The starting design was an antibody Fv set against a largely helical surface of an integrase from Pseudomonadota.

Target sequence: MIRFGPHIRLTRRETERFKLITDLEPVGIRTLADLDAYIAQCKAHYWGVSRDTQFLHWLIDREYQKCRSAA

Starting design: VH: QVQLVQSGAEVKKPGSSVKVSCKASGGSFSKYLISWVRQAPGQGLEYLGYILALVDVTNYNEKFKGRVTITADKSTSTAYMELSSLRSEDTAVYYCARDGNLHSLSEYALDVWGQGTMVTVSS VL: DVVMTQSPLSLPVTLGQPASISCRSSQSLLDSEGNNWLNWFQQRPGQSPRRLIYKASNRDSGVPDRFSGSGSGTDFTLKISRVEAEDVGVYYCMQSRQMLLTFGQGTKLEIK

Hydrophobic residues from the heavy-chain loops surrounded target F55 and extended to nearby L20, I21, L56, W58 and L59. The light chain lay along target V49, S50 and R51, with R51 also forming a salt bridge to heavy-chain D99. Numbering is sequential along each chain. All structures and binding changes described here were computed, not measured.

## Variant 1: light-chain 96

Light-chain S96→W, in CDR-L3, was predicted to be neutral. The indole packed against target R51, which serine had only grazed, but the backbone hydrogen bonds from light-chain Q98 and M99 to that arginine disappeared, perhaps cancelling the benefit. The starting design remained the baseline.

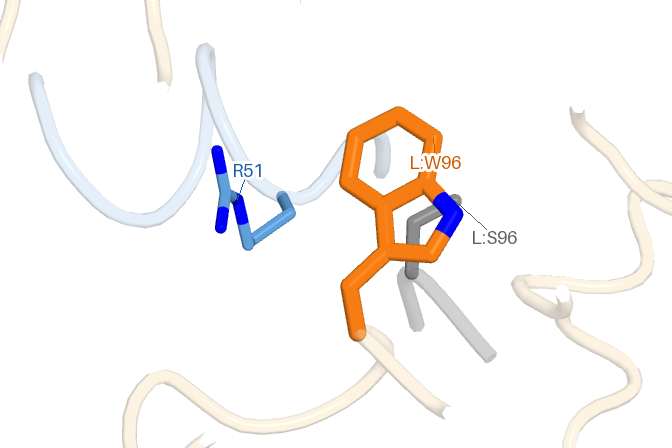
Light-chain S96→W beside target R51, with the old side chain gray, the new one orange and the target blue. Throughout, dashed lines are the polar contacts of just the one model drawn; the text goes by what most predictions agree on, which may be fewer bonds.

## Variant 2: light-chain 31

Predicted affinity hardly moved with light-chain D31→L, in CDR-L1, and it was not kept. Aspartate had rested against target V49, whereas leucine scarcely reached it. A hydrophobic neighbor alone did not make a hydrophobic substitution useful.

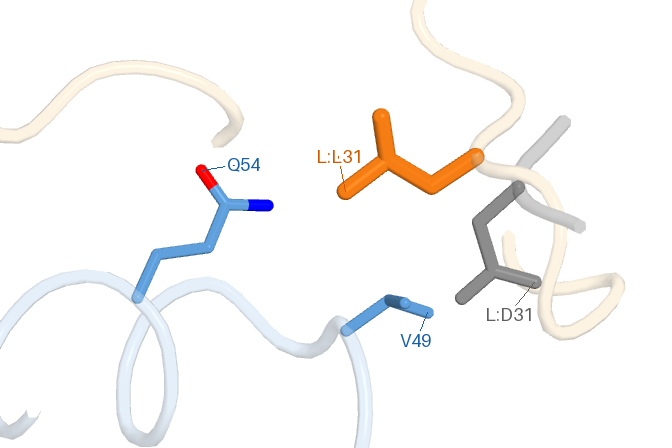
Light-chain D31→L with target V49 and Q54.

## Variant 3: light-chain 37

Light-chain W37→Y, also in CDR-L1, was predicted to be harmless, leaving the baseline unchanged. Either ring lay against target S50, suggesting that the smaller aromatic sufficed. Elsewhere, heavy-chain H103 exchanged packing on target I21 for L56.

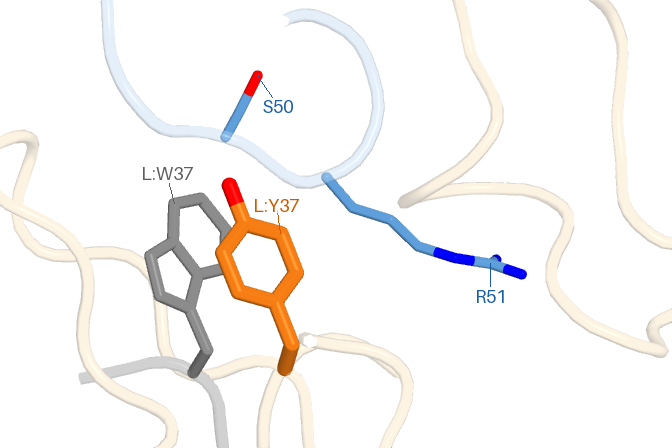
Light-chain W37→Y with target S50 and R51.

## Variant 4: light-chain 31 and 99

Light-chain D31→Y + M99→R brought a predicted loss. The variant could not be placed reliably, so its contacts are unknown. The CDR-L3 methionine had packed against target R51 and F55, and an arginine there might repel R51, although neither substitution was tested alone.

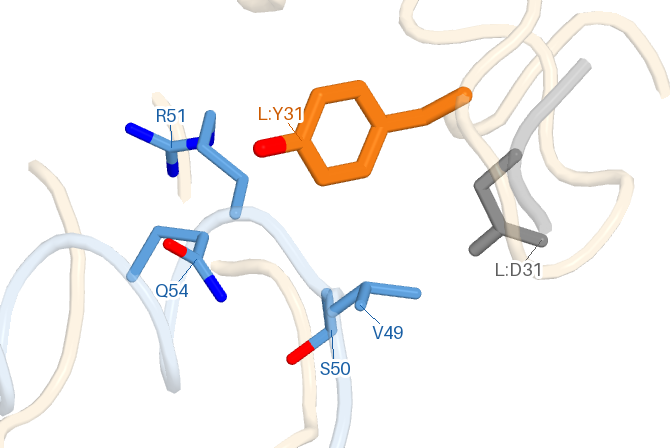
Light-chain D31→Y with target V49, S50, R51 and Q54.

## Variant 5: heavy-chain 50

Heavy-chain Y50→W, in CDR-H2, was predicted to be neutral and was not retained. Tryptophan preserved the contact with target F55 and reached W58, while light-chain M99 lost its packing on target R51. The larger ring apparently fitted without net advantage.

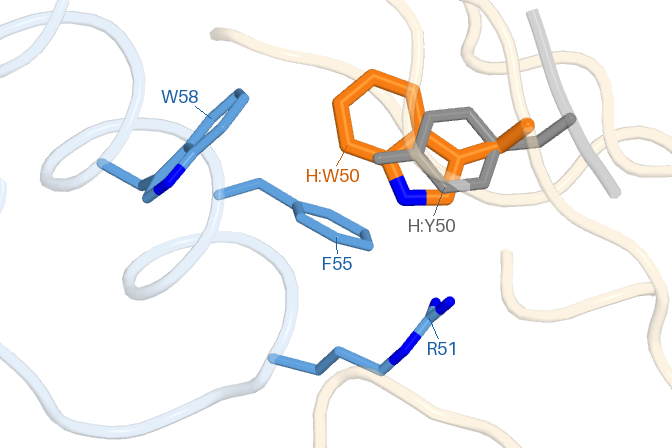
Heavy-chain Y50→W with target R51, F55 and W58.

## Variant 6: heavy-chain 102

With heavy-chain L102→N, in CDR-H3, predicted affinity fell. Leucine had nestled against target F55 and L56; the variant gave no dependable structure. Asparagine is similar in size, but burying its amide among nonpolar groups probably costs hydrogen bonds to water without replacing them.

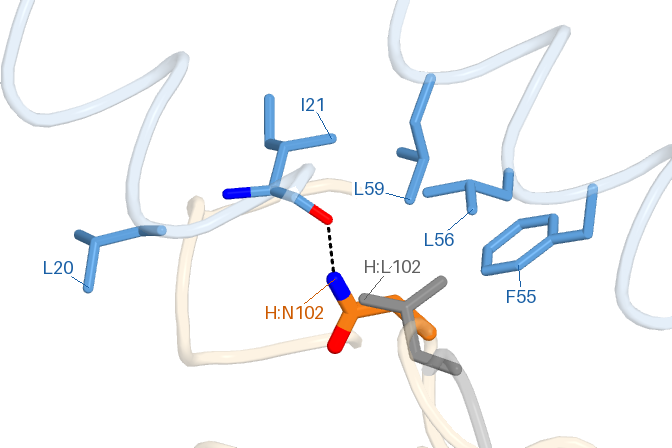
Heavy-chain L102→N with target I21, F55, L56 and L59.

## Variant 7: heavy-chain 102 and 105

Heavy-chain L102→I + L105→P brought a predicted gain and became the baseline. Isoleucine packed against target F55 and L59, where leucine had met F55 and L56. Position 105 made little contact before or after, but heavy-chain H103 now reached target Y46, and heavy-chain S106 met target D52, even as CDR-L3 loosened around target R51. Proline may have constrained CDR-H3 favorably, or isoleucine may have fitted better; their contributions were not separated.

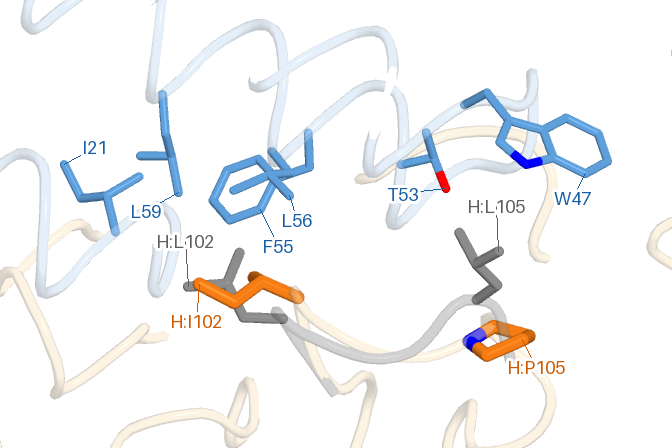
Heavy-chain L102→I + L105→P with target W47, T53, F55, L56 and L59.

## Variant 8: heavy-chain 103 and light-chain 97

Heavy-chain H103→V + light-chain R97→Y was predicted to be strongly deleterious, and no trustworthy pose emerged. Histidine had hydrogen-bonded to the backbone of target I21 and leaned on D23 and Y46, while light-chain R97 only skimmed target R51. Valine's side chain cannot form that hydrogen bond, making it the likelier cause.

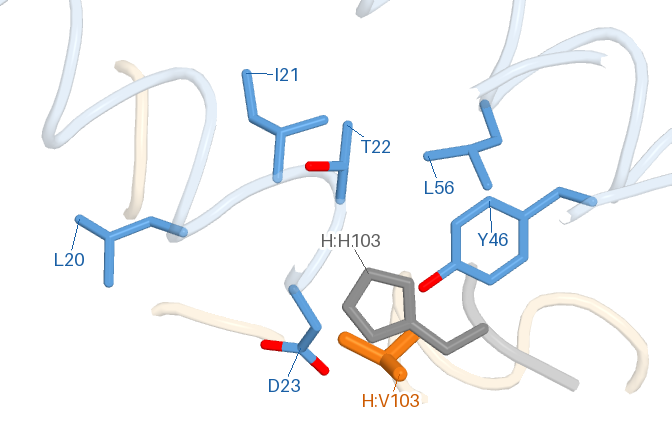
Heavy-chain H103→V with target I21, T22, D23 and Y46.

## Variant 9: heavy-chain 102

Predicted affinity decreased sharply with heavy-chain I102→A. The resulting binding geometry was uncertain, but a methyl group could hardly fill the space isoleucine had occupied against target F55 and L59. Nonpolar character evidently needed sufficient bulk behind it.

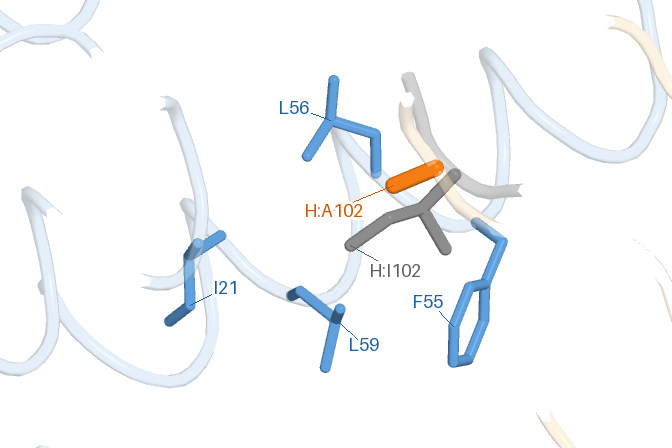
Heavy-chain I102→A with target I21, F55, L56 and L59.

## Variant 10: heavy-chain 99 and 102

Heavy-chain D99→K + I102→L produced a large predicted loss, with no reliable placement. Leucine had been tolerated at 102 in the starting design, which points toward the charge reversal in CDR-H3. Lysine would replace the salt bridge to target R51 with a repulsion.

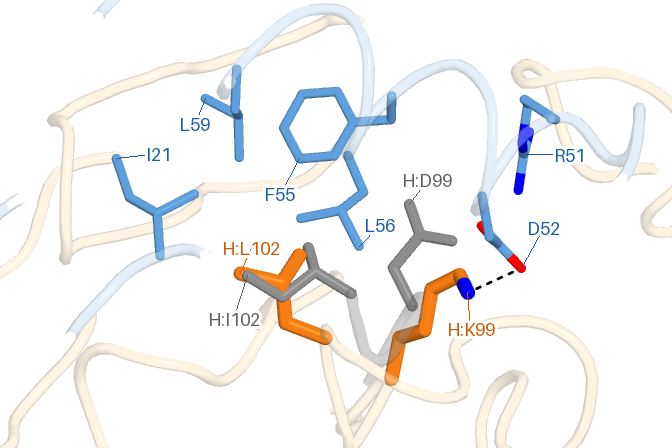
Heavy-chain D99→K + I102→L with target R51, D52, F55 and L59.

## Variant 11: light-chain 97 and 98

Light-chain R97→Y + Q98→W was predicted to be neutral and was not carried forward. Position 97 stayed peripheral, while the light-chain backbone at 98 and 99 regained hydrogen bonds to target R51. Against this, heavy-chain contacts with target D23, Y46 and D52 were lost. Tolerance of tyrosine here further implicated the histidine substitution in variant 8.

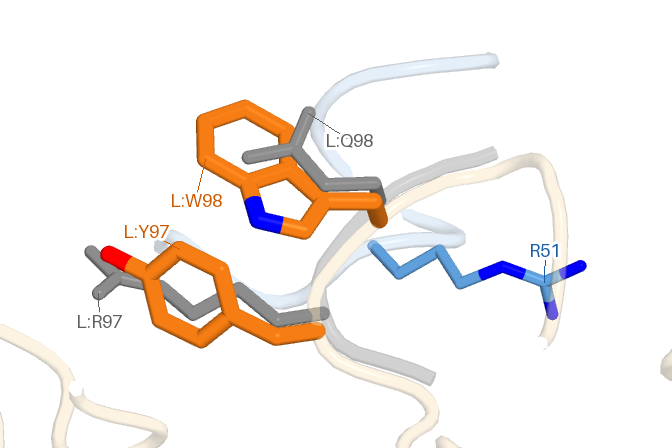
Light-chain R97→Y + Q98→W with target R51.

## Variant 12: light-chain 96

Light-chain S96→V was predicted to be beneficial and joined the baseline. Valine turned serine's glancing contact with target R51 into packing, and the backbone of light-chain M99 again bonded to that arginine. A compact nonpolar group may suit this space better than tryptophan, although the two were tried on different baselines.

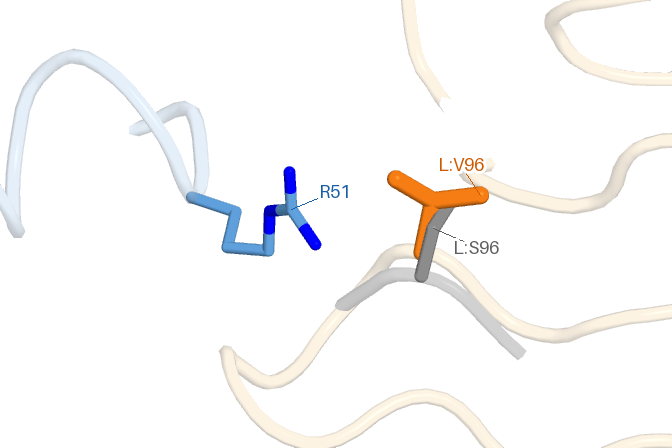
Light-chain S96→V with target R51.

## Variant 13: heavy-chain 55

Heavy-chain V55→Q, in CDR-H2, was predicted to be very harmful. Valine had sat against target I21, and the variant's own position could not be established. A longer, polar side chain was probably a poor match for this hydrophobic patch.

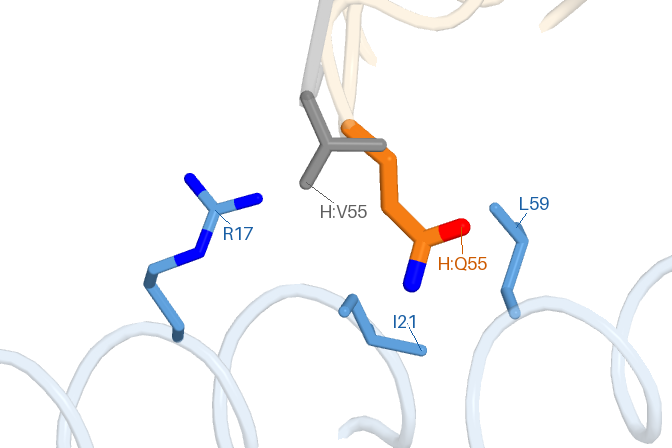
Heavy-chain V55→Q, laid onto the baseline's pose, with target R17, I21 and L59.

## Variant 14: heavy-chain 50 and 55

With heavy-chain Y50→H + V55→I, predicted affinity decreased. Isoleucine kept the contact with target I21 and extended to L59, but histidine barely met F55, where tyrosine had packed. Heavy-chain L52 also parted from target F55. Poorer coverage of that ring is a plausible cause, though neither substitution was isolated.

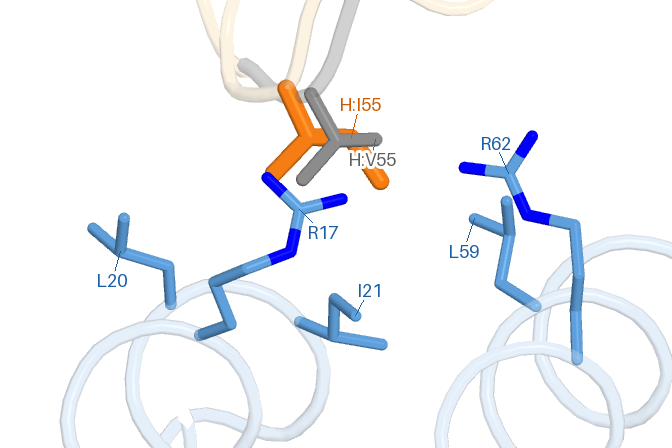
Heavy-chain V55→I with target L20, I21 and L59.

## Variant 15: heavy-chain 106

Heavy-chain S106→G, in CDR-H3, was predicted to be helpful and entered the baseline. Glycine largely gave up serine's contact with target D52. Heavy-chain K31 regained a salt bridge to target D23, while hydrogen bonds to target L20 and R51 lapsed. These exchanges do not clearly explain the gain; glycine may have eased the loop's conformation.

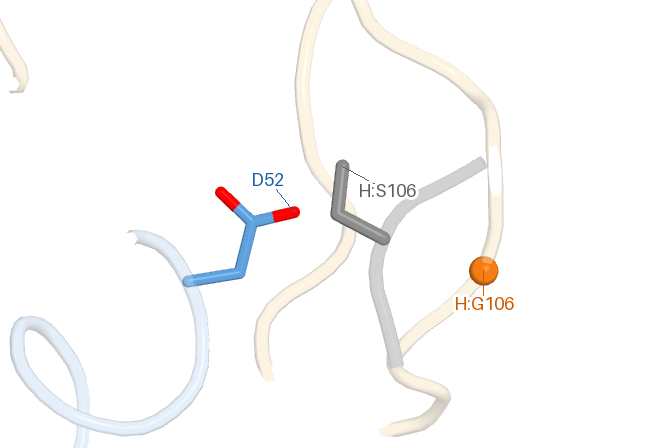
Heavy-chain S106→G with target D52.

## Variant 16: light-chain 99

After light-chain M99→F, predicted affinity fell steeply. Phenylalanine made a backbone hydrogen bond to target R51 but lost methionine's packing against R51 and F55. Light-chain V96 also disengaged from the arginine, and heavy-chain D99 approached the like-charged target D52. The rigid ring presumably could not follow methionine's flexible path.

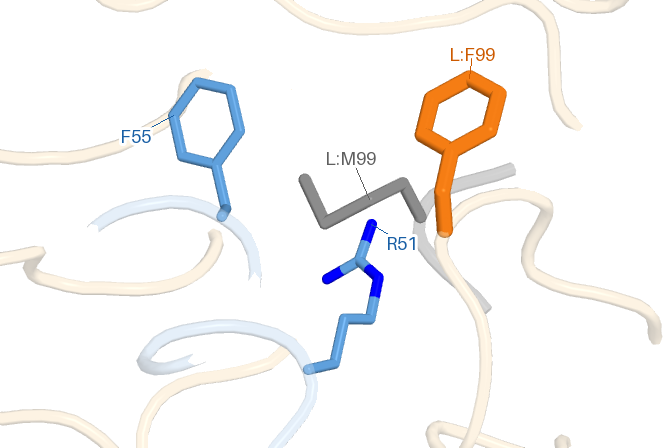
Light-chain M99→F with target R51 and F55.

## Variant 17: heavy-chain 101 and 102

Heavy-chain N101→L + I102→T gave a large predicted loss. Position 101 only brushed target D52 in either form. Isoleucine had by now engaged target F55, L56 and L59, of which threonine retained only L56. Its smaller, more polar side chain was the probable cause, consistent with the alanine and asparagine variants, though the new leucine may have contributed.

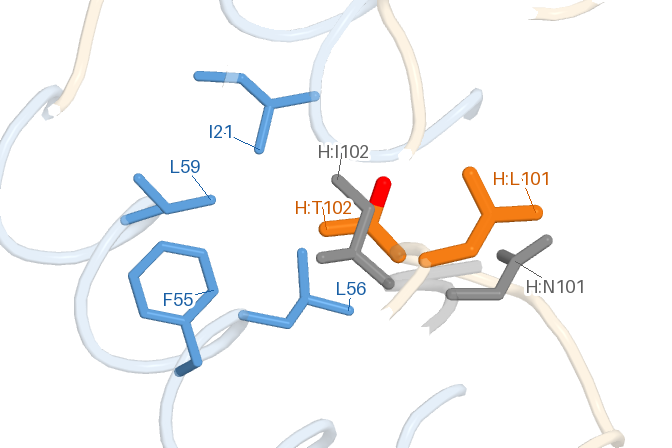
Heavy-chain N101→L + I102→T with target I21, F55, L56 and L59.

## The final design

Variant 15 was the best overall, with predicted affinity far above that of the start. It carried heavy-chain L102→I + L105→P + S106→G and light-chain S96→V, and its interface was modelled with confidence.

Final design: VH: QVQLVQSGAEVKKPGSSVKVSCKASGGSFSKYLISWVRQAPGQGLEYLGYILALVDVTNYNEKFKGRVTITADKSTSTAYMELSSLRSEDTAVYYCARDGNIHSPGEYALDVWGQGTMVTVSS VL: DVVMTQSPLSLPVTLGQPASISCRSSQSLLDSEGNNWLNWFQQRPGQSPRRLIYKASNRDSGVPDRFSGSGSGTDFTLKISRVEAEDVGVYYCMQVRQMLLTFGQGTKLEIK

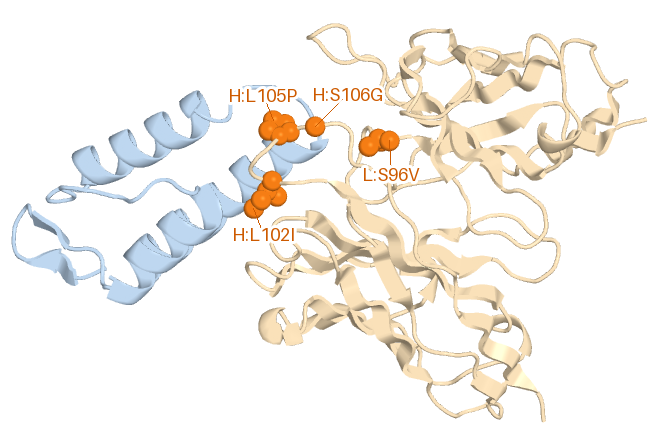
The final complex, with the target pale blue, the binder pale orange and side chains that differ from the start as orange spheres.

## What this target wants

The predictions favor close hydrophobic coverage of target F55 and neighboring I21, L56 and L59. On the heavy chain, this means a large aliphatic residue at 102, an aliphatic one such as valine at 55, and tyrosine or tryptophan at 50. Around target R51, they favor the negative charge of heavy-chain D99, compact valine at light-chain 96 and flexible methionine at light-chain 99. Heavy-chain H103 appears to secure the other edge through the backbone of target I21, although its importance, like that of D99, is inferred from paired substitutions.

Within CDR-H3, glycine at 106 and proline at 105, the latter together with I102, were favored despite little direct contact. Light-chain 31, 37, 97 and 98 tolerated some change without benefit. The predictions argue against small or polar residues at heavy-chain 102, glutamine at heavy-chain 55, phenylalanine at light-chain 99 and, less directly, new positive charge beside target R51.